Mutating a minibinder against a hemerythrin domain protein

The target is the hemerythrin HHE cation binding domain protein from Sphingomonadales.

Target sequence: MAANTRSGVAVAAGIALGLSAHWLRKAAVQGASAATGAWDTALAAEHAAALRVFYLIEQTDTHQSARRKVLLASLKYAIARHAFQEENVIYTMMRDHGLTEAADHLHHDHGYVKQYFFDLGEMPADSPEWLPKVQEFRAMIVEHMREEEDELFPRLRGSLSEAQNRHVTVAMHREGVKLA

Starting binder sequence: SKVTEEEVEKILAKYIKDIIAIIKKMFFLSLADKKNQEKLLSLLVSLGKKMKSDGVSIDAQKEVARFIIESLPDHEAIDEEEFVEKFEKEVKK

All structures and binding outcomes here are computed predictions, with no measured affinities behind them.

Trial 1 puts E5->D + E9->Y into the starting binder, and predicted affinity falls sharply. In the parent sequence, these first-helix glutamates hold one end of the site: E5 forms a salt bridge with target R67, while E9 rests against target Q64 and A66 and hydrogen bonds to the backbone of S65 and A66. The variant cannot be placed reliably. Aspartate has less reach and tyrosine has no carboxylate to offer the backbone, so either could be responsible.

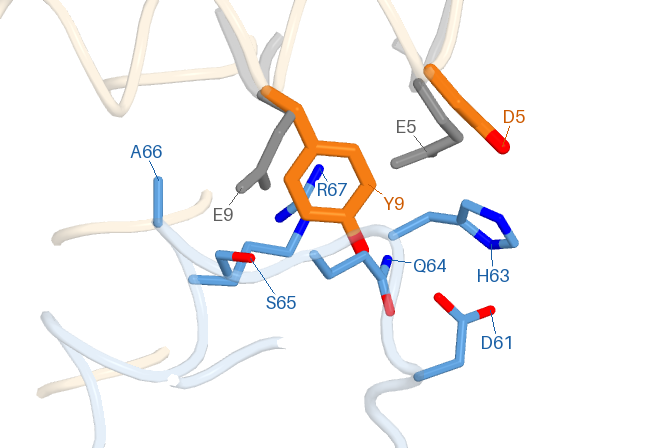
E9->Y + E5->D, overlaid on the parent's pose near target Q64, S65, A66 and R67, with old side chains gray, new ones orange and target residues blue. Dashes in these pictures mark polar contacts in a single prediction; the text goes by what most predictions agree on, which may be fewer bonds.

Trial 2, F67->S + S71->R in the binder's third helix, leaves predicted binding about the same. Binder F67 lies against target R67, V70 and L71, contacts that serine gives up. The new arginine trades a backbone hydrogen bond to target S74 for packing against V70, L71 and S74, so its long side chain may partly replace the ring. The mutations are not kept.

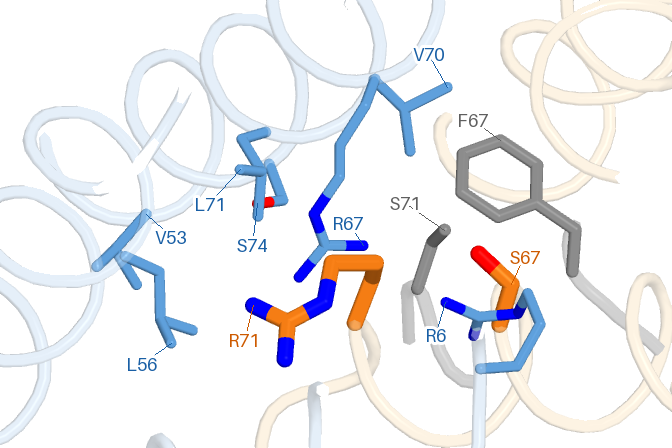
S71->R + F67->S beside target R67, V70, L71 and S74.

Trial 3 tests L12->N + I16->V, which is predicted to impair binding. In the first helix, binder L12 sits against target R67, and I16 against target K69 and V70. Their replacements only graze target A66 and V70, respectively, and the binder repositions. A polar side chain and a shorter one probably cover this stretch of target helix less well.

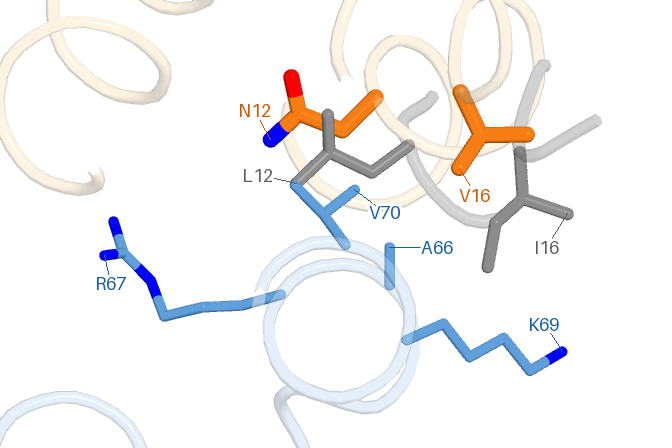
I16->V + L12->N facing target A66, R67, K69 and V70.

With F67->N + H75->Y in trial 4, the modelled interaction gets stronger. Binder N67 loses the ring's contacts with target V70 and L71 but hydrogen bonds to target R67, whose guanidinium suits an amide oxygen. In the binder loop after the third helix, Y75 settles against target R52, which histidine only brushed. Either gain could explain the result, and the pair becomes the parent sequence.

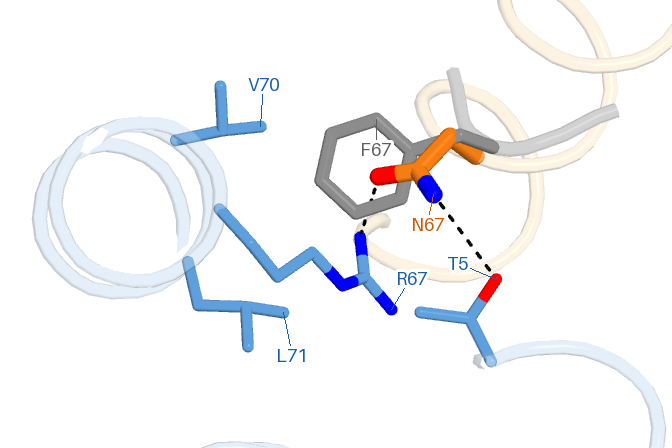
F67->N with target R67, V70 and L71.

Trial 5 introduces I19->R + F28->D, and predicted affinity drops steeply. In the parent sequence, binder I19 contacts target V70, and F28, in the loop after the first helix, contacts target R81 and A180. No dependable complex emerges for the variant. Both mutations put a charge where a nonpolar group met the target, which plausibly carries a desolvation cost, even with target R81 near the aspartate.

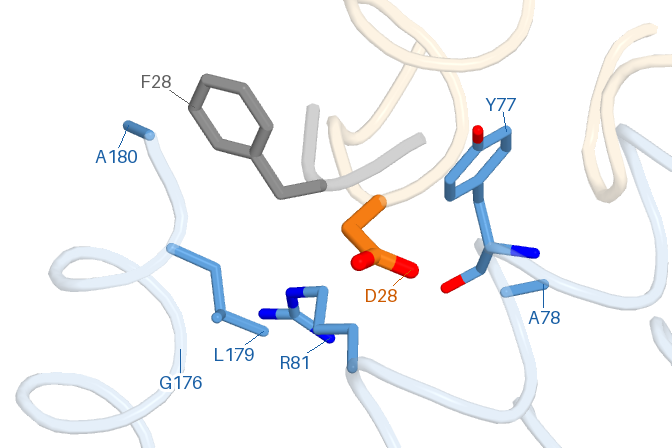
F28->D, overlaid on the parent's pose near target Y77, R81 and A180.

Trial 6, E9->D + F28->A, is predicted to improve binding. Binder D9 keeps glutamate's contacts with target Q64 and A66 and its hydrogen bonds to the backbone of S65, A66 and R67. Binder A28 retains target A180 but lets go of R81. No new contact explains the gain, though a shorter carboxylate may make the same bonds with less flexibility to lose. Evidently position 28 can do without a ring. Both mutations join the parent sequence.

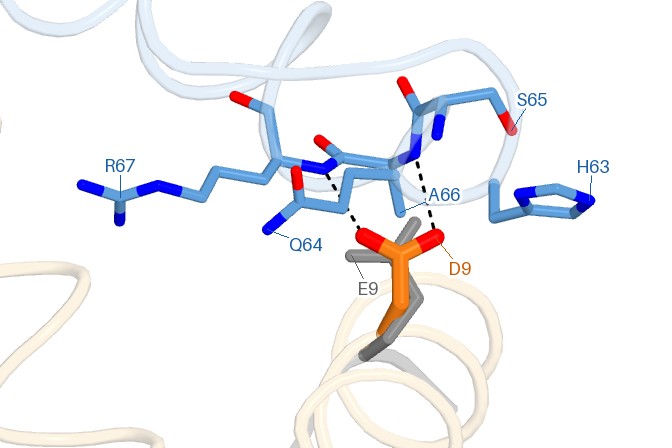
E9->D beside target Q64, S65, A66 and R67.

In trial 7, F27->M + N67->Y + S71->T weakens the modelled interaction. Binder F27, at the end of the first helix, lies against target Y77 and R81; methionine keeps Y77 and touches S74 and A78 instead of R81. Binder Y67 contacts target R67 without asparagine's hydrogen bond, while T71 preserves the backbone bond to target S74 and adds target L71. Losing the ring at 27 or the hydrogen bond at 67 may outweigh the added packing.

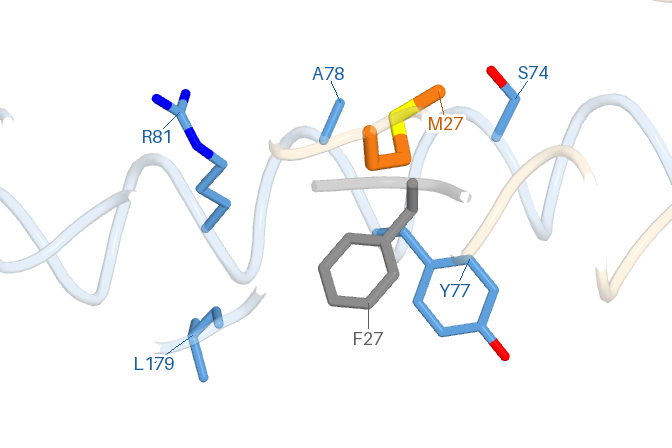
F27->M among target S74, Y77, A78 and R81.

Trial 8 combines D9->Q + I16->A + N67->Q, and predicted affinity falls. Binder Q9 still bonds to the backbone of target S65, A66 and R67, but with a neutral amide, usually a weaker acceptor than a carboxylate. Binder A16 loses isoleucine's light touch on target A66, K69 and V70, while Q67 keeps a hydrogen bond to target R67. A new salt bridge from binder E70 to that arginine does not rescue the variant. The lost charge at 9 and lost bulk at 16 are both plausible causes.

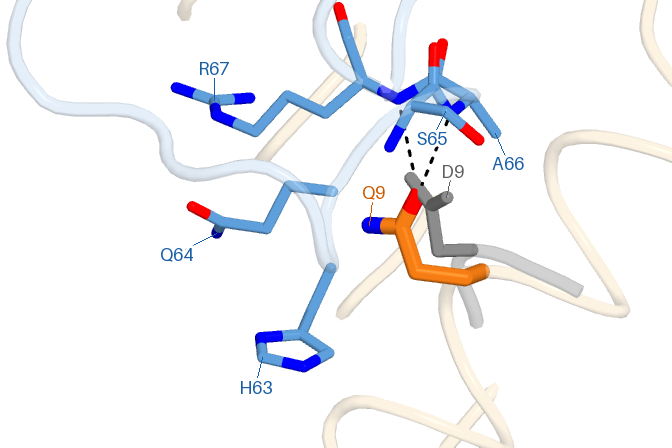
D9->Q next to target H63, Q64, S65, A66 and R67.

For trial 9, E5->D + A28->I, predicted affinity hardly moves. Binder E5 by now only skims target Q64, as does aspartate. Binder I28 extends alanine's contact with target A180 to R81 and G176, so there is room for a larger nonpolar group, but no evident reward. The parent sequence stays.

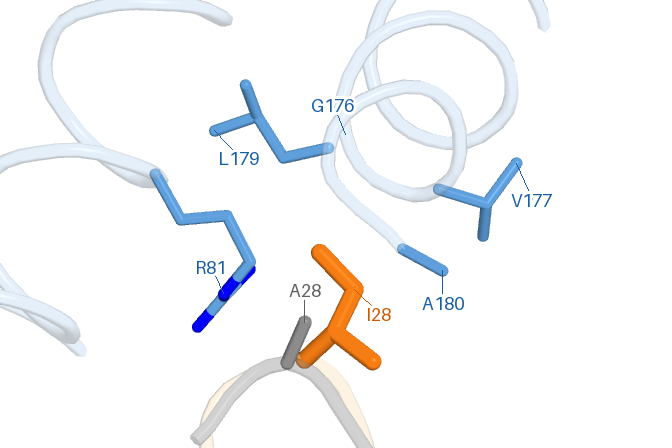
A28->I near target R81, G176 and A180.

Trial 10 makes I16->L + D18->P + E76->P, and predicted affinity rises. Binder L16 rests firmly against target K69, where isoleucine made only glancing contact. In the loop, binder P76 lies against target R52, which glutamate scarcely reached, and proline may also stiffen that loop. Position 18 has no lasting target contact before or after. As the binder reseats, I20 gains target Y77, F27 gains target A78, and E70 forms a salt bridge with target R67. The credit cannot be divided, and all three mutations are carried forward.

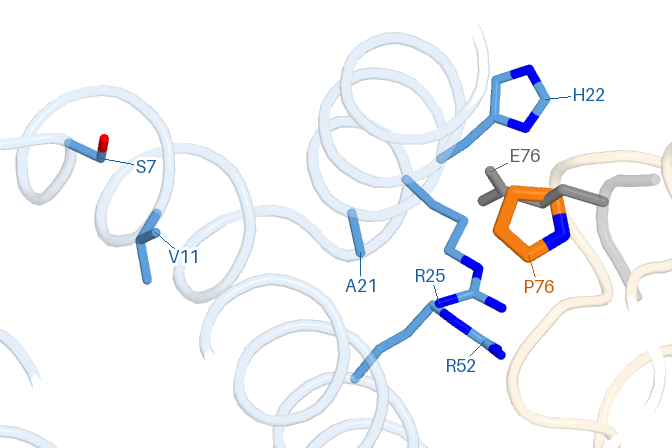
E76->P with target R52, H22 and R25.

F27->Y + P73->D, in trial 11, is predicted to impair binding. Binder Y27 keeps target Y77 and R81 and hydrogen bonds to the backbone of L179, but loses phenylalanine's contacts with A78 and A180. Binder D73 retains the loop's backbone bond to target R52 and adds A49, while binder I20 leaves target Y77. The hydroxyl may pull the ring from its nonpolar seat, or the loop may miss proline's rigidity.

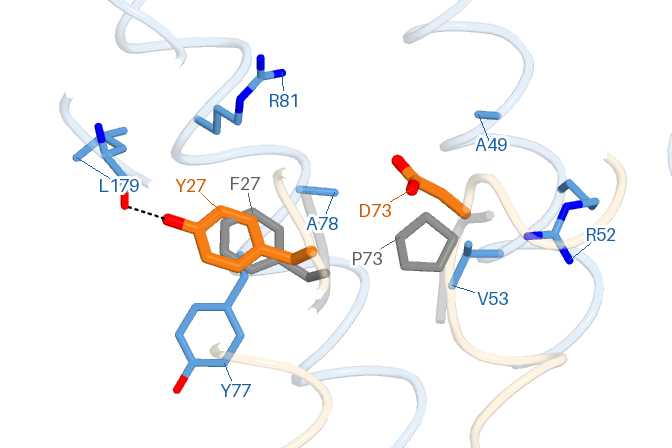
F27->Y + P73->D among target A49, R52, Y77, A78, R81 and L179.

Trial 12, D9->E + F27->S, has little effect on the modelled interaction. Binder E9 reproduces aspartate's contacts. Binder S27 gives up the ring's packing against target Y77, A78, R81 and A180, but hydrogen bonds to the backbone of S74 and A78. The binder moves, and its A28 makes a backbone bond to target R81. These polar contacts may offset the lost packing. Neither mutation is adopted.

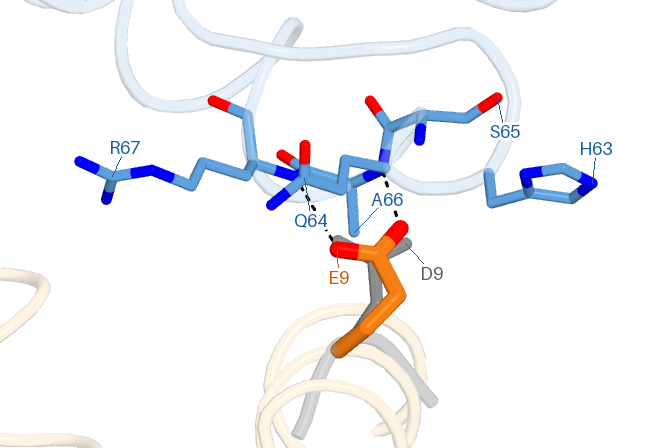
D9->E alongside target Q64, S65, A66 and R67.

In trial 13, D9->E + F27->N makes the modelled interaction far weaker. The variant has no trustworthy placement, so what replaces the contacts of binder D9 and F27 is unknown. It differs from trial 12 only at position 27, which points to asparagine. Perhaps the amide can neither fill the ring's space nor fit against the target helix as serine's small hydroxyl does.

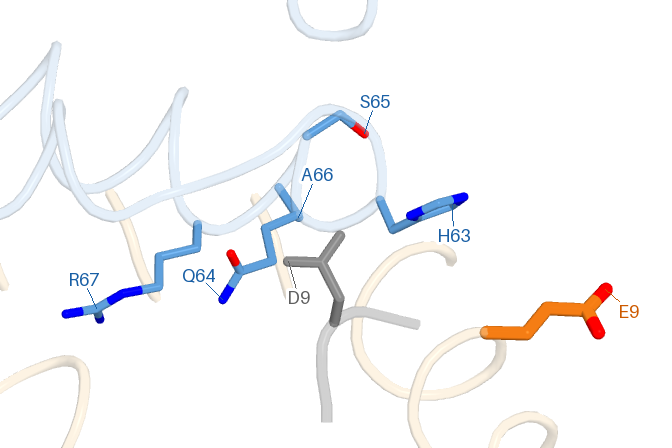
D9->E, overlaid on the parent's pose near target Q64, S65, A66 and R67.

Predicted binding is essentially unchanged by E5->T + A77->Q in trial 14. Binder T5 leans on target Q64 more than glutamate did, and binder Q77 reaches from its loop to target A32, where alanine had no regular partner. These peripheral contacts seem to add little, and the parent sequence is retained.

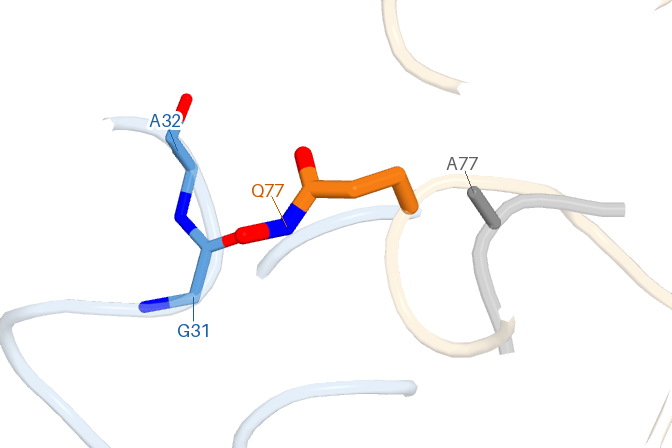
A77->Q near target G31 and A32.

Trial 15 tries A13->V + P73->T, and predicted affinity declines. Binder V13 presses against target A66, which alanine only grazed, and T73 keeps the backbone bond to target R52. However, the binder moves, and its I20 and F27 lose target Y77 and A78, respectively. Valine may nudge the first helix away, or threonine may loosen the loop.

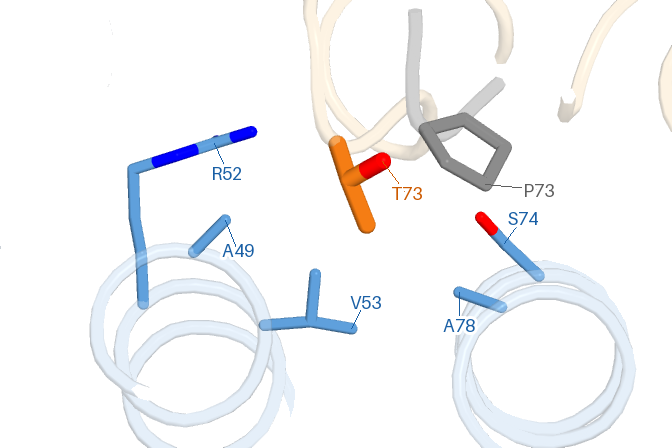
P73->T near target A49, R52 and V53.

With P73->M + P76->S in trial 16, predicted affinity holds roughly level. Binder M73 exchanges the backbone bond to target R52 for a nonpolar patch formed by target A49, V53, L75 and A78. Binder S76 loses proline's contact with target R52, and binder I20 and F27 again lose target Y77 and A78. Methionine's packing may balance these losses, so proline at 73 is apparently replaceable. The parent sequence stands.

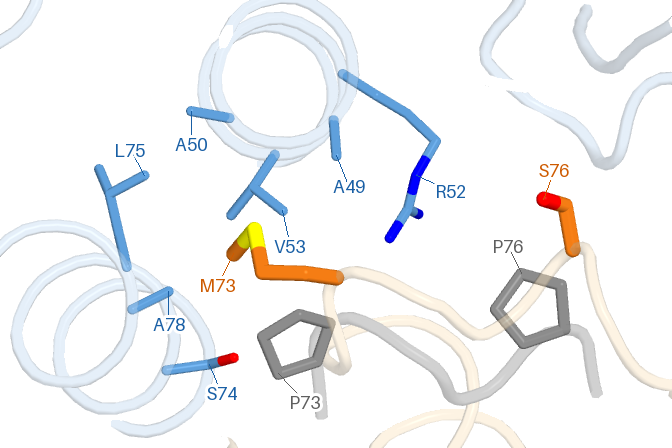
P73->M + P76->S among target A49, R52, V53, L75 and A78.

The best design is the one from trial 10, carrying E9->D + I16->L + D18->P + F28->A + F67->N + H75->Y + E76->P. Its interface is confidently modelled, and it is predicted to bind far better than the starting binder.

Final binder sequence: SKVTEEEVDKILAKYLKPIIAIIKKMFALSLADKKNQEKLLSLLVSLGKKMKSDGVSIDAQKEVARNIIESLPDYPAIDEEEFVEKFEKEVKK

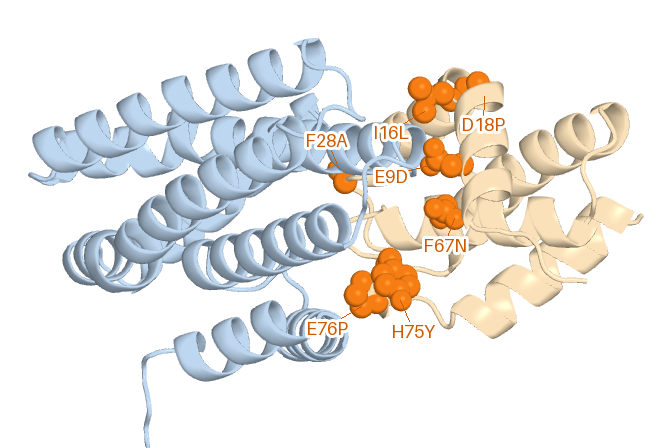
The final complex, with the target pale blue, the binder pale orange and side chains that differ from the start as orange spheres.

Against this target, the predictions favor a largely nonpolar first helix with polar support nearby. Binder position 9 does best with a carboxylate, aspartate or glutamate, against the backbone of target S65, A66 and R67. Leucines at binder 12 and 16, isoleucines at 19, 20 and 23, and K24 cover the target helix from R67 to Y77. Phenylalanine at binder 27 suits target Y77, A78, R81 and A180, although serine is tolerated, and alanine suffices at 28.

From the binder's third helix, the favored arrangement has N67 hydrogen bonding and E70 forming a salt bridge to target R67, with the backbone of S71 bonding to target S74. The following loop holds target R52 through backbone bonds and the rings of binder Y75 and P76, with proline or possibly methionine at 73.

The predictions argue most directly against asparagine at binder 27. On evidence from combined mutations, they also disfavor tyrosine or glutamine at 9, a polar residue at 12, smaller side chains at 16, charges at 19 and 28, tyrosine or methionine at 27, and aspartate or threonine at 73. Extra contacts at the rim, from binder positions 5, 28 and 77, bring no clear predicted gain.